# Designing a minibinder against a HAD family phosphatase

An arginine, long and positively charged, stands out at one end of a mostly helical patch on the target, a HAD family phosphatase from Alphaproteobacteria. Beside it lie alanines, leucines and histidines.

Target sequence, possibly a single domain of the protein: MFDAVIFDLDGTLVDTESLAHAAGMAAFAALGAPVDEAFLHGMVGKDNPTANRLIRARFPDLDMVALDQLWSAGYDARAGGGLPLRPGAAELLGRITLPKALCTSSHRASAAHKLAVTGLAHHFAHVVVLEDVTRPKPAPEPYLLTAERLGVAPARCLVFEDSDTGTEAARAAGMVVVQVPDVGHVGGQHASYLARDLLAGARAAGLRLA

Starting binder sequence: DKRRELAALERLLRELEREEREYERRIGPEAEDYGNPEKMSMKYLFSPDPSDIASLIRVRQAMRALRRRIAELRAALA

Backbone model:
């Protein structure tokens, strides 16, 4: 019943969230502002302006430039050994015969780097990144733009997401969405299907696989 | 499927090259100075938007990674 499949990248196809999470914990501690996992989980799926606002609300005097530098460096160090895929990502991507596109809240440079190091670039006919939109997730614009580039009606798109923010965006765009939350996150508030892994979600949504 | 991956990465690299030129244009002649520790002090007080500088650095990092992967694929397909 679908004409295209759209994927979020971070936390959905690649396990960047675990690496970013560990790097974030270390970066906050290094600046004398240690946080717990609950604080960082609260920022999962948020765009950068929203995350920065939450951080400034909790730590109004924190050096945000130093935090960004430490967080980025810590992430890069941890990612240096490879960028792991989420379970089932490679299999699902390889078995979908429909057109595929990427819709990510990452900047173009970050998305391109992740695609290069994972070897996933060839799967996607279109890649929509943060720079392509004026209103990021949870606004529907990123997913609507992605459907437009695919030439497919939003109601004929199946979306895979991990976050509540991305799931909300896809639903607001009129799309069917499988949410596969990260470990420790409940999810499901906006999802058409809530699944524990990508392949289970694909089956629940009735996606035909080769 | 190395040919399809190569084509996809080449397309992404061209997009990054366009972004690099745009940030270079916004930053001006000092764009090649960023990453030099001796130039950090007062220059940053009177230089372009720090977010443009951070963006240019990230774009250049991504471009190096794509070029490395493209070279590997071209060698494998030769």
């Amino acid at each position: 019943m679908f004409d295209a499949v759209i994927f979020d990248l971070d936390g959905t196809l690649v396990d960047t969230e675990s690496l970013a999470h560990a790097a974030g914990m270390a970066a906050f501690a290094a600046l004398g502002a240690p946080v717990d996992e609950a604080f960082l989980h609260g920022m999962v799926g948020k765009d950068n302006p929203t995350a920065n606002r939450l951080i400034r609300a909790r730590f109004p005097d924190l050096d945000m430039v130093a935090l960004d530098q430490l967080w980025s460096a810590g992430y890069d160090a941890r990612a240096g050994g490879g960028l792991p895929l989420r379970p089932g990502a490679a299999e699902l991507l390889g078995r979908i015969t429909l057109p595929k596109a990427l819709c990510t809240s990452s900047h173009r440079a970050s998305a391109a780097h992740k695609l290069a190091v994972t070897g996933l670039a060839h799967h996607f006919a279109h890649v929509v990144v943060l720079e392509d939109v004026t209103r990021p997730k949870p606004a529907p614009e990123p997913y609507l733009l992605t459907a437009e580039r695919l030439g497919v009606a939003p109601a004929r798109c199946l979306v895979f997401e991990d976050s509540d923010t991305g799931t909300e965006a896809a639903r607001a765009a009129g799309m069917v969405v499988v949410q596969v939350p990260d470990v420790g996150h409940v999810g499901g508030q906006h999802a058409s299907y809530l699944a524990r892994d990508l392949l289970a979600g694909a089956r629940a949504a009735g996606l035909r696989l080769a | 499927d190395k040919r399809r991956e190569l084509a996809a990465l080449e397309r992404l690299l061209r997009e990054l090259e366009r972004e690099e030129r745009e940030y270079e244009r916004r930053i001006g002649p000092e764009a090649e100075d960023y990453g030099n520790p001796e130039k950090m002090s007062m220059k940053y007080l009177f230089s372009p938007d720090p977010s443009d500088i951070a963006s240019l650095i990230r774009v250049r990092q991504a471009m190096r990674a794509l070029r490395r992967r493209i070279a590997e694929l071209r060698a494998a397909l030769a």

The binder meets the patch with its first and fourth helices. Each trial makes one mutation in the template, the best design so far. Every structure and outcome here is computed by structure prediction, and no binding has been measured.

## Trial 1: Met42 to Glu

The binder's Met42 sits in helix 3 and has no lasting contact with the target. Could changing it to Glu weaken the interaction? Unlikely; it is predicted to strengthen it, and this design becomes the template. Glu42 makes no lasting contact either, so the interface does not explain the gain. A charged side chain may suit this position better than a greasy one.

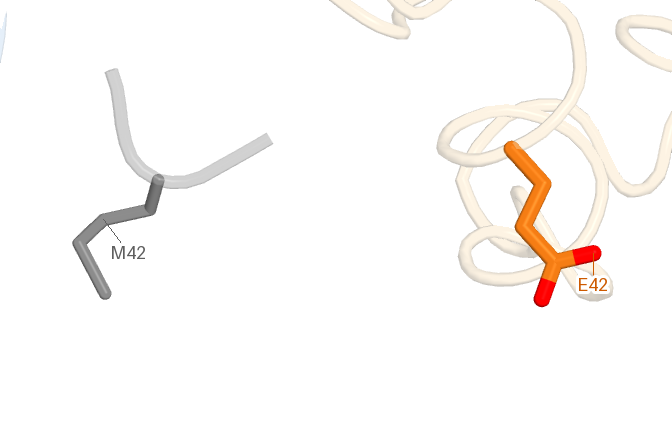
Met42 to Glu, with the old side chain gray and the new one orange; target residues, blue in these close-ups, are too distant to appear here. The close-ups each come from a single predicted structure, whose polar contacts are dashed; the description keeps to bonds found in a majority of the models.

## Trial 2: Lys43 to Ser

Next door, the binder's Lys43 also has no regular partner on the target. In your opinion, does Lys43 to Ser push affinity up or down? Neither direction, the prediction suggests, and the template stays. Ser43 is equally uninvolved, so the lysine's length and charge seem dispensable.

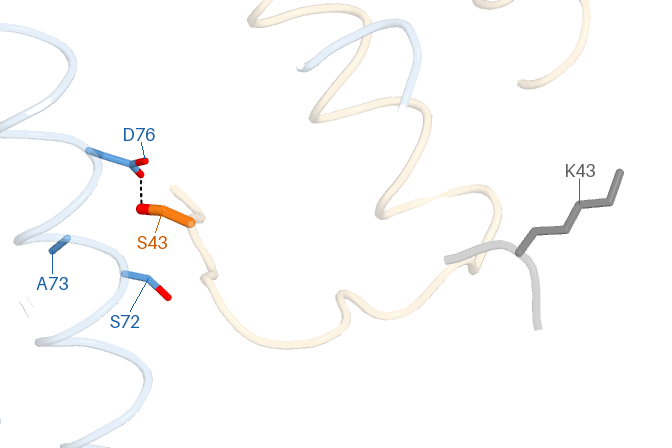
Lys43 to Ser, shown with the target's Ser72, Ala73 and Asp76.

## Trial 3: Ala65 to Gly

In helix 4, the binder's Ala65 just grazes the target's His113. Should we expect Ala65 to Gly to boost binding? No, the prediction is essentially unchanged, and Ala65 is kept. Glycine gives up that light touch, which suggests the alanine's methyl group contributes little.

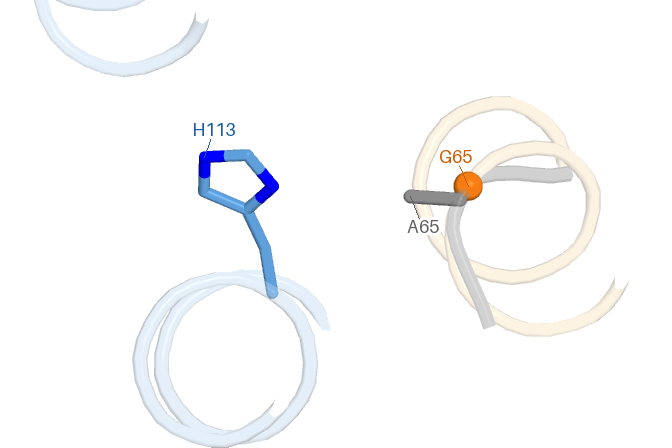
Ala65 to Gly, shown with the target's His113.

## Trial 4: Glu19 to Arg

The binder's Glu19, in helix 1, lies against the target's Arg108 and forms a salt bridge with it, but is also near the target's negative Glu131. Could Glu19 to Arg weaken the interaction? Yes, predicted binding falls sharply, and the template keeps Glu19.

The variant cannot be placed on the target with confidence. Reversing the charge probably turns attraction to Arg108 into repulsion, a cost that any pairing with Glu131 fails to repay.

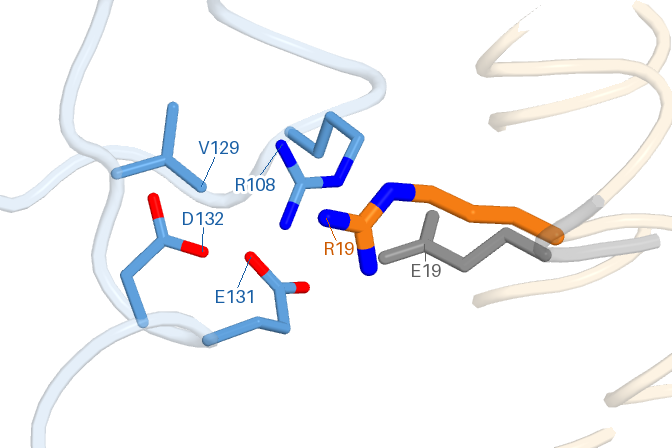
Glu19 to Arg, shown with the target's Arg108, Val129, Glu131 and Asp132.

## Trial 5: Glu5 to Asp

Early in helix 1, the binder's Glu5 rests against the target's Gly119 and Ala121. It hydrogen bonds to the backbone of Ala121 and His122, and to the His122 side chain. Does Glu5 to Asp move affinity up or down? Far down, by prediction, so Glu5 stays.

Asp5 only brushes Gly119 and His122, and the hydrogen bonds are gone. Aspartate has the same charge but is one carbon shorter, so reach appears to be essential.

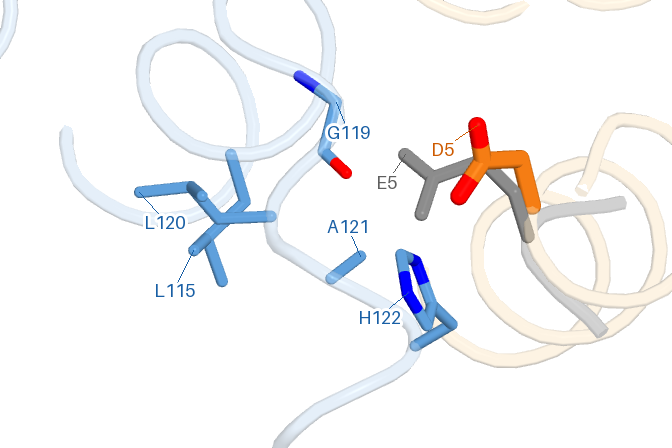
Glu5 to Asp, shown with the target's Leu115 and Gly119 through His122.

## Trial 6: Leu45 to Gly

The binder's Leu45, in helix 3, does not consistently meet the target. Should we expect a boost from Leu45 to Gly? No, computed binding is about the same, and the template stands. Gly45 makes no lasting contact either. Glycine often destabilizes helices, but any such cost does not show here.

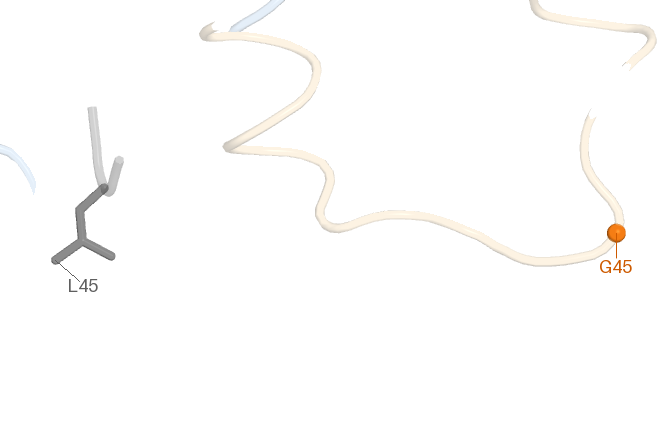
Leu45 to Gly, with no target residue near enough to draw.

## Trial 7: Asp49 to Glu

Asp49 lies in a binder loop, without a stable partner on the target. Could Asp49 to Glu weaken the interaction? Unlikely; it is predicted to stay similar, and Asp49 remains. The binder settles in a different position, but Glu49 finds no partner. Side-chain length seems to matter little when there is nothing to reach.

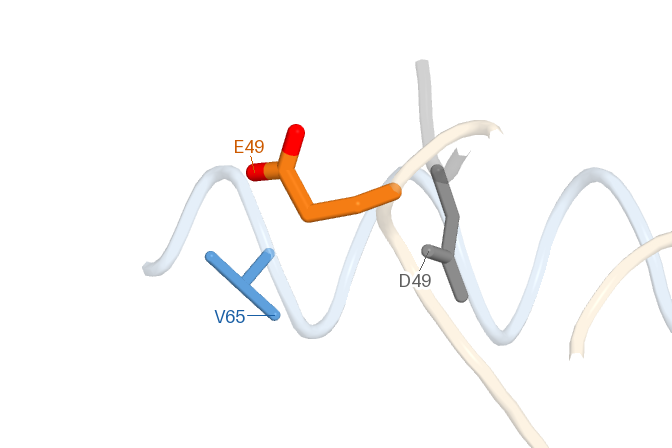
Asp49 to Glu, shown with the target's Val65.

## Trial 8: Arg58 to Phe

The binder's Arg58, in helix 4, makes glancing contact with the target's Ala109. Which way do you think Arg58 to Phe pushes affinity? Steeply down in the model, and the mutation is dropped.

Phe58 presses against the target's Ala109 and Ser110, and the binder moves. The rigid ring may make its contacts at the expense of the overall fit, so more contact at one position need not mean a better design.

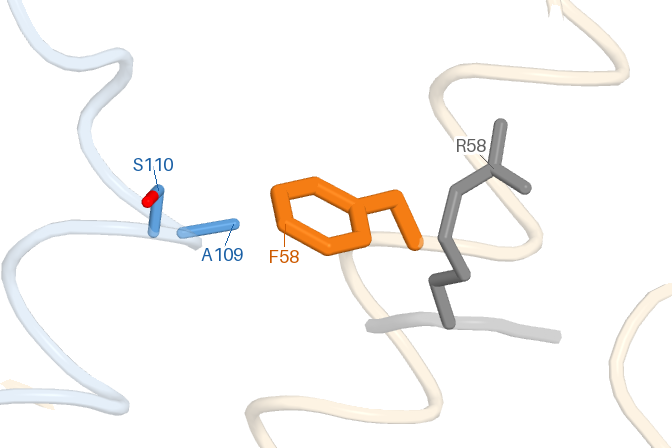
Arg58 to Phe, shown with the target's Ala109 and Ser110.

## Trial 9: Leu16 to Lys

In helix 1, the binder's Leu16 nestles against the target's Arg108, Ala109 and Ala112. Should we expect Leu16 to Lys to boost binding? No, a large decline is predicted, and Leu16 is retained.

No reliable bound arrangement emerges. The likely trouble is the loss of leucine's nonpolar fit, compounded by a positive charge beside Arg108.

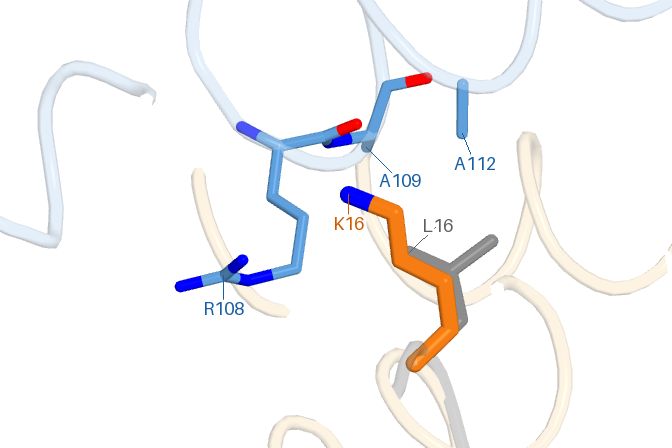
Leu16 to Lys, shown with the target's Arg108, Ala109 and Ala112.

## Trial 10: Glu42 to Ile

The template's Glu42, introduced in trial 1, holds no lasting contact with the target. Could Glu42 to Ile weaken the interaction? Yes, predicted binding is weaker, so Glu42 stays.

The binder repositions, though Ile42 does not engage the target. Both nonpolar residues seen here, Met and Ile, fare worse than Glu, which hints at an indirect effect through the binder's own fold or surface.

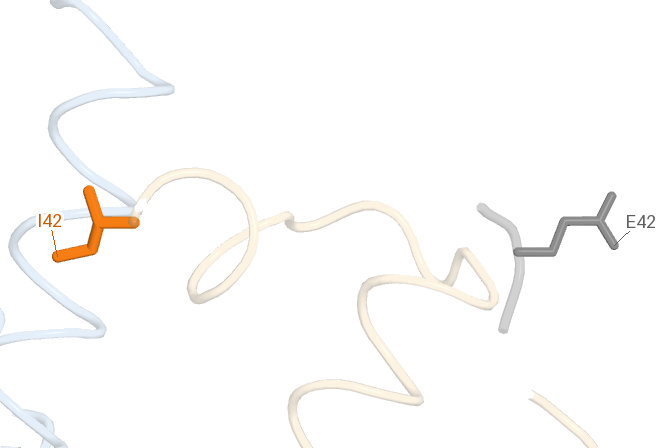
Glu42 to Ile, with no target residue near enough to draw.

## Trial 11: Ala62 to Gln

The binder's Ala62, in helix 4, sits against the target's Ala109. Would you say Ala62 to Gln sends affinity up or down? The prediction goes down a long way, and the template keeps Ala62.

The model finds no convincing placement for this variant. Alanine facing alanine suggests a close approach between the helices, probably too tight for a long, polar glutamine.

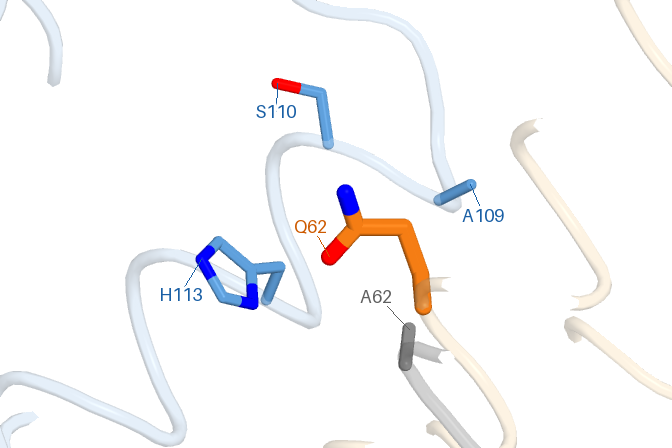
Ala62 to Gln, shown with the target's Ala109, Ser110 and His113.

## Trial 12: Lys43 to Arg

We return to the binder's Lys43, which has no regular target contact. Should we expect Lys43 to Arg to boost binding? No, the computed result is much the same, and the template is unchanged. Arg43 gains no partner, and its likeness in outcome to Lys and Ser suggests a tolerant position.

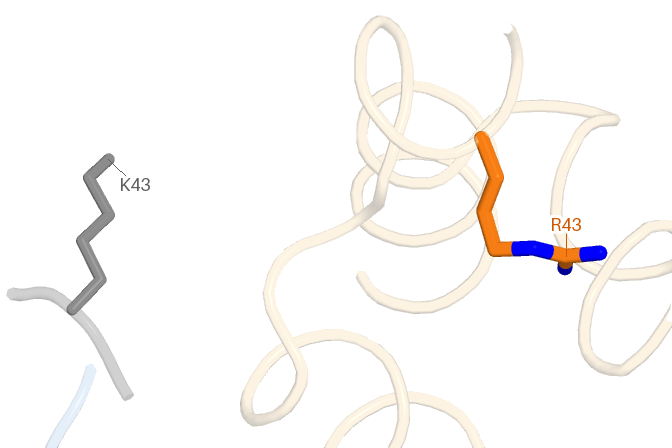
Lys43 to Arg, with no target residue near enough to draw.

## Trial 13: Leu16 to Pro

The binder's Leu16 still lies against the target's Arg108, Ala109 and Ala112. Could Leu16 to Pro weaken the interaction? Yes, severely according to the prediction, so the leucine stays.

Pro16 loses hold of the target and the binder shifts. The binder's Glu15 now leans on Arg108 but loses its salt bridge, while its Ala65 moves against the target's His113. As with lysine, losing leucine's fit is a likely cause, and proline may also distort the helix.

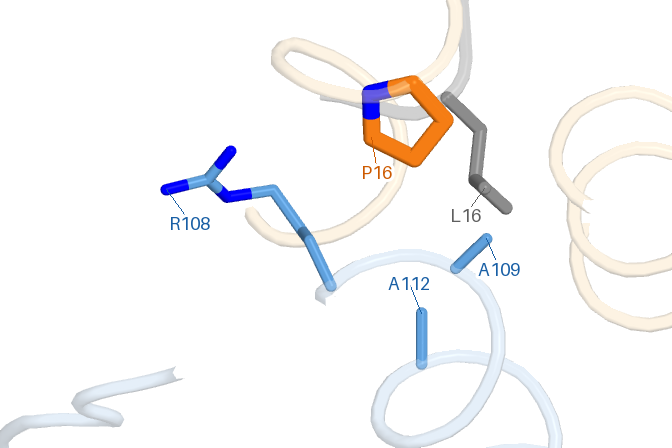
Leu16 to Pro, shown with the target's Arg108, Ala109 and Ala112.

## Trial 14: Ala8 to His

In helix 1, the binder's Ala8 rests on the target's Ala121. What is your view: does Ala8 to His raise or lower affinity? It lowers predicted affinity greatly and is not adopted.

His8 skims the target's Ala121 and Phe124 through Val127, and the binder is displaced. Its Arg4 leaves the target's His122, and its Glu5 loses the backbone hydrogen bonds. New packing of the binder's Glu5, Glu15 and Ala62 against His122, Arg108 and His113, respectively, does not compensate. The ring is probably too bulky for this gap.

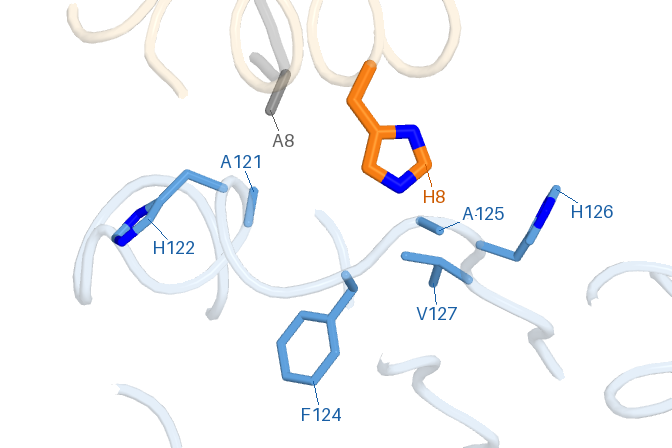
Ala8 to His, shown with the target's Ala121, His122 and Phe124 through Val127.

## Trial 15: Ala65 to Thr

The binder's Ala65 has only its faint contact with the target's His113. Should we expect Ala65 to Thr to boost binding? Yes, a boost is predicted, and this design becomes the template, carrying Glu42 with it.

Thr65 hydrogen bonds to His113. Glycine and alanine fare alike here and neither has a polar side chain, so threonine's hydroxyl group is the likely source of the gain.

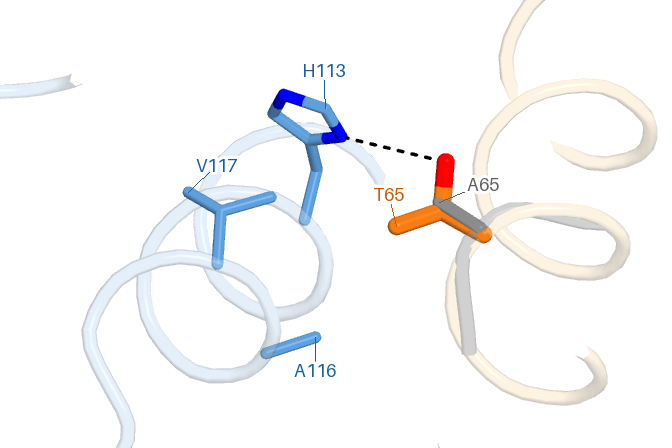
Ala65 to Thr, shown with the target's His113, Ala116 and Val117.

## Trial 16: Lys43 to Ser

In the new template, the binder's Lys43 remains without a target partner. Could Lys43 to Ser weaken the interaction now that Thr65 is present? Unlikely; predicted binding stays similar, and Lys43 is kept. Ser43 again forms no lasting contact, so the position seems just as tolerant as before.

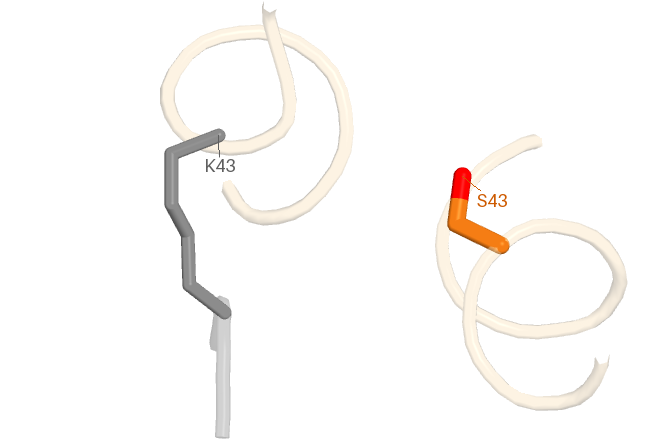
Lys43 to Ser in the Thr65 template, with no target residue near enough to draw.

## Trial 17: Leu9 to Pro

The binder's Leu9, in helix 1, fits against the target's Ala116 and Ala121. Do you think Leu9 to Pro pushes affinity up or down? Heavily down in the prediction, and Leu9 stays.

The variant has no dependable position on the target. Proline removes the leucine's nonpolar bulk and lacks the backbone NH that a helix uses, and this trial cannot separate those possible causes.

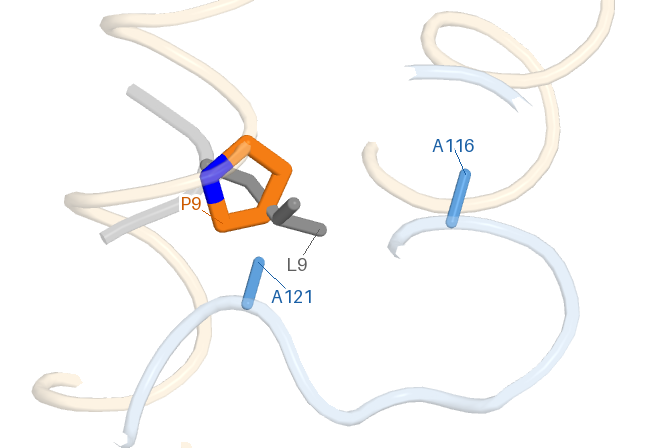
Leu9 to Pro, shown with the target's Ala116 and Ala121.

## What this target wants from a binder

The best design overall is that of trial 15, combining Met42 to Glu with Ala65 to Thr. It is predicted to bind better than the starting design, with a confidently modelled interface.

Final binder sequence: DKRRELAALERLLRELEREEREYERRIGPEAEDYGNPEKMSEKYLFSPDPSDIASLIRVRQAMRTLRRRIAELRAALA

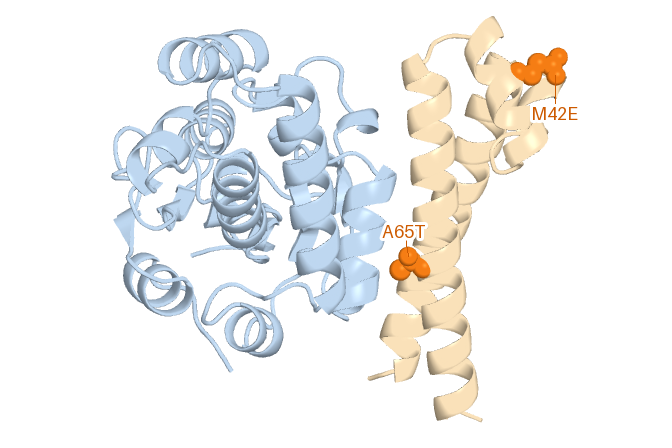
The final complex, with the target pale blue, the binder pale orange and the changed side chains, Glu42 and Thr65, as orange spheres.

The predictions favor a nonpolar strip with polar anchors at its ends. At one end, the binder's Glu15 and Glu19 form salt bridges with the target's Arg108. At the other, its Glu5 needs glutamate's full reach to hydrogen bond with the target's Ala121 and His122.

Between them, the modelled interface favors leucine at binder positions 9 and 16, and small side chains at 8 and 62, where alanine faces alanine. A hydroxyl at 65 suits the target's His113. The binder's Arg4, Leu12 and Leu66 add packing, and its Arg69 hydrogen bonds to the backbone of the target's Ala116, though none of these is varied. Away from the interface, Glu is preferred at 42, while 43, 45 and 49 tolerate the mutations tried.

The predictions argue against positive charge facing Arg108, a shorter acid at 5, bulk at 8 or 62, an aromatic ring at 58, and proline in place of the contacting leucines of helix 1.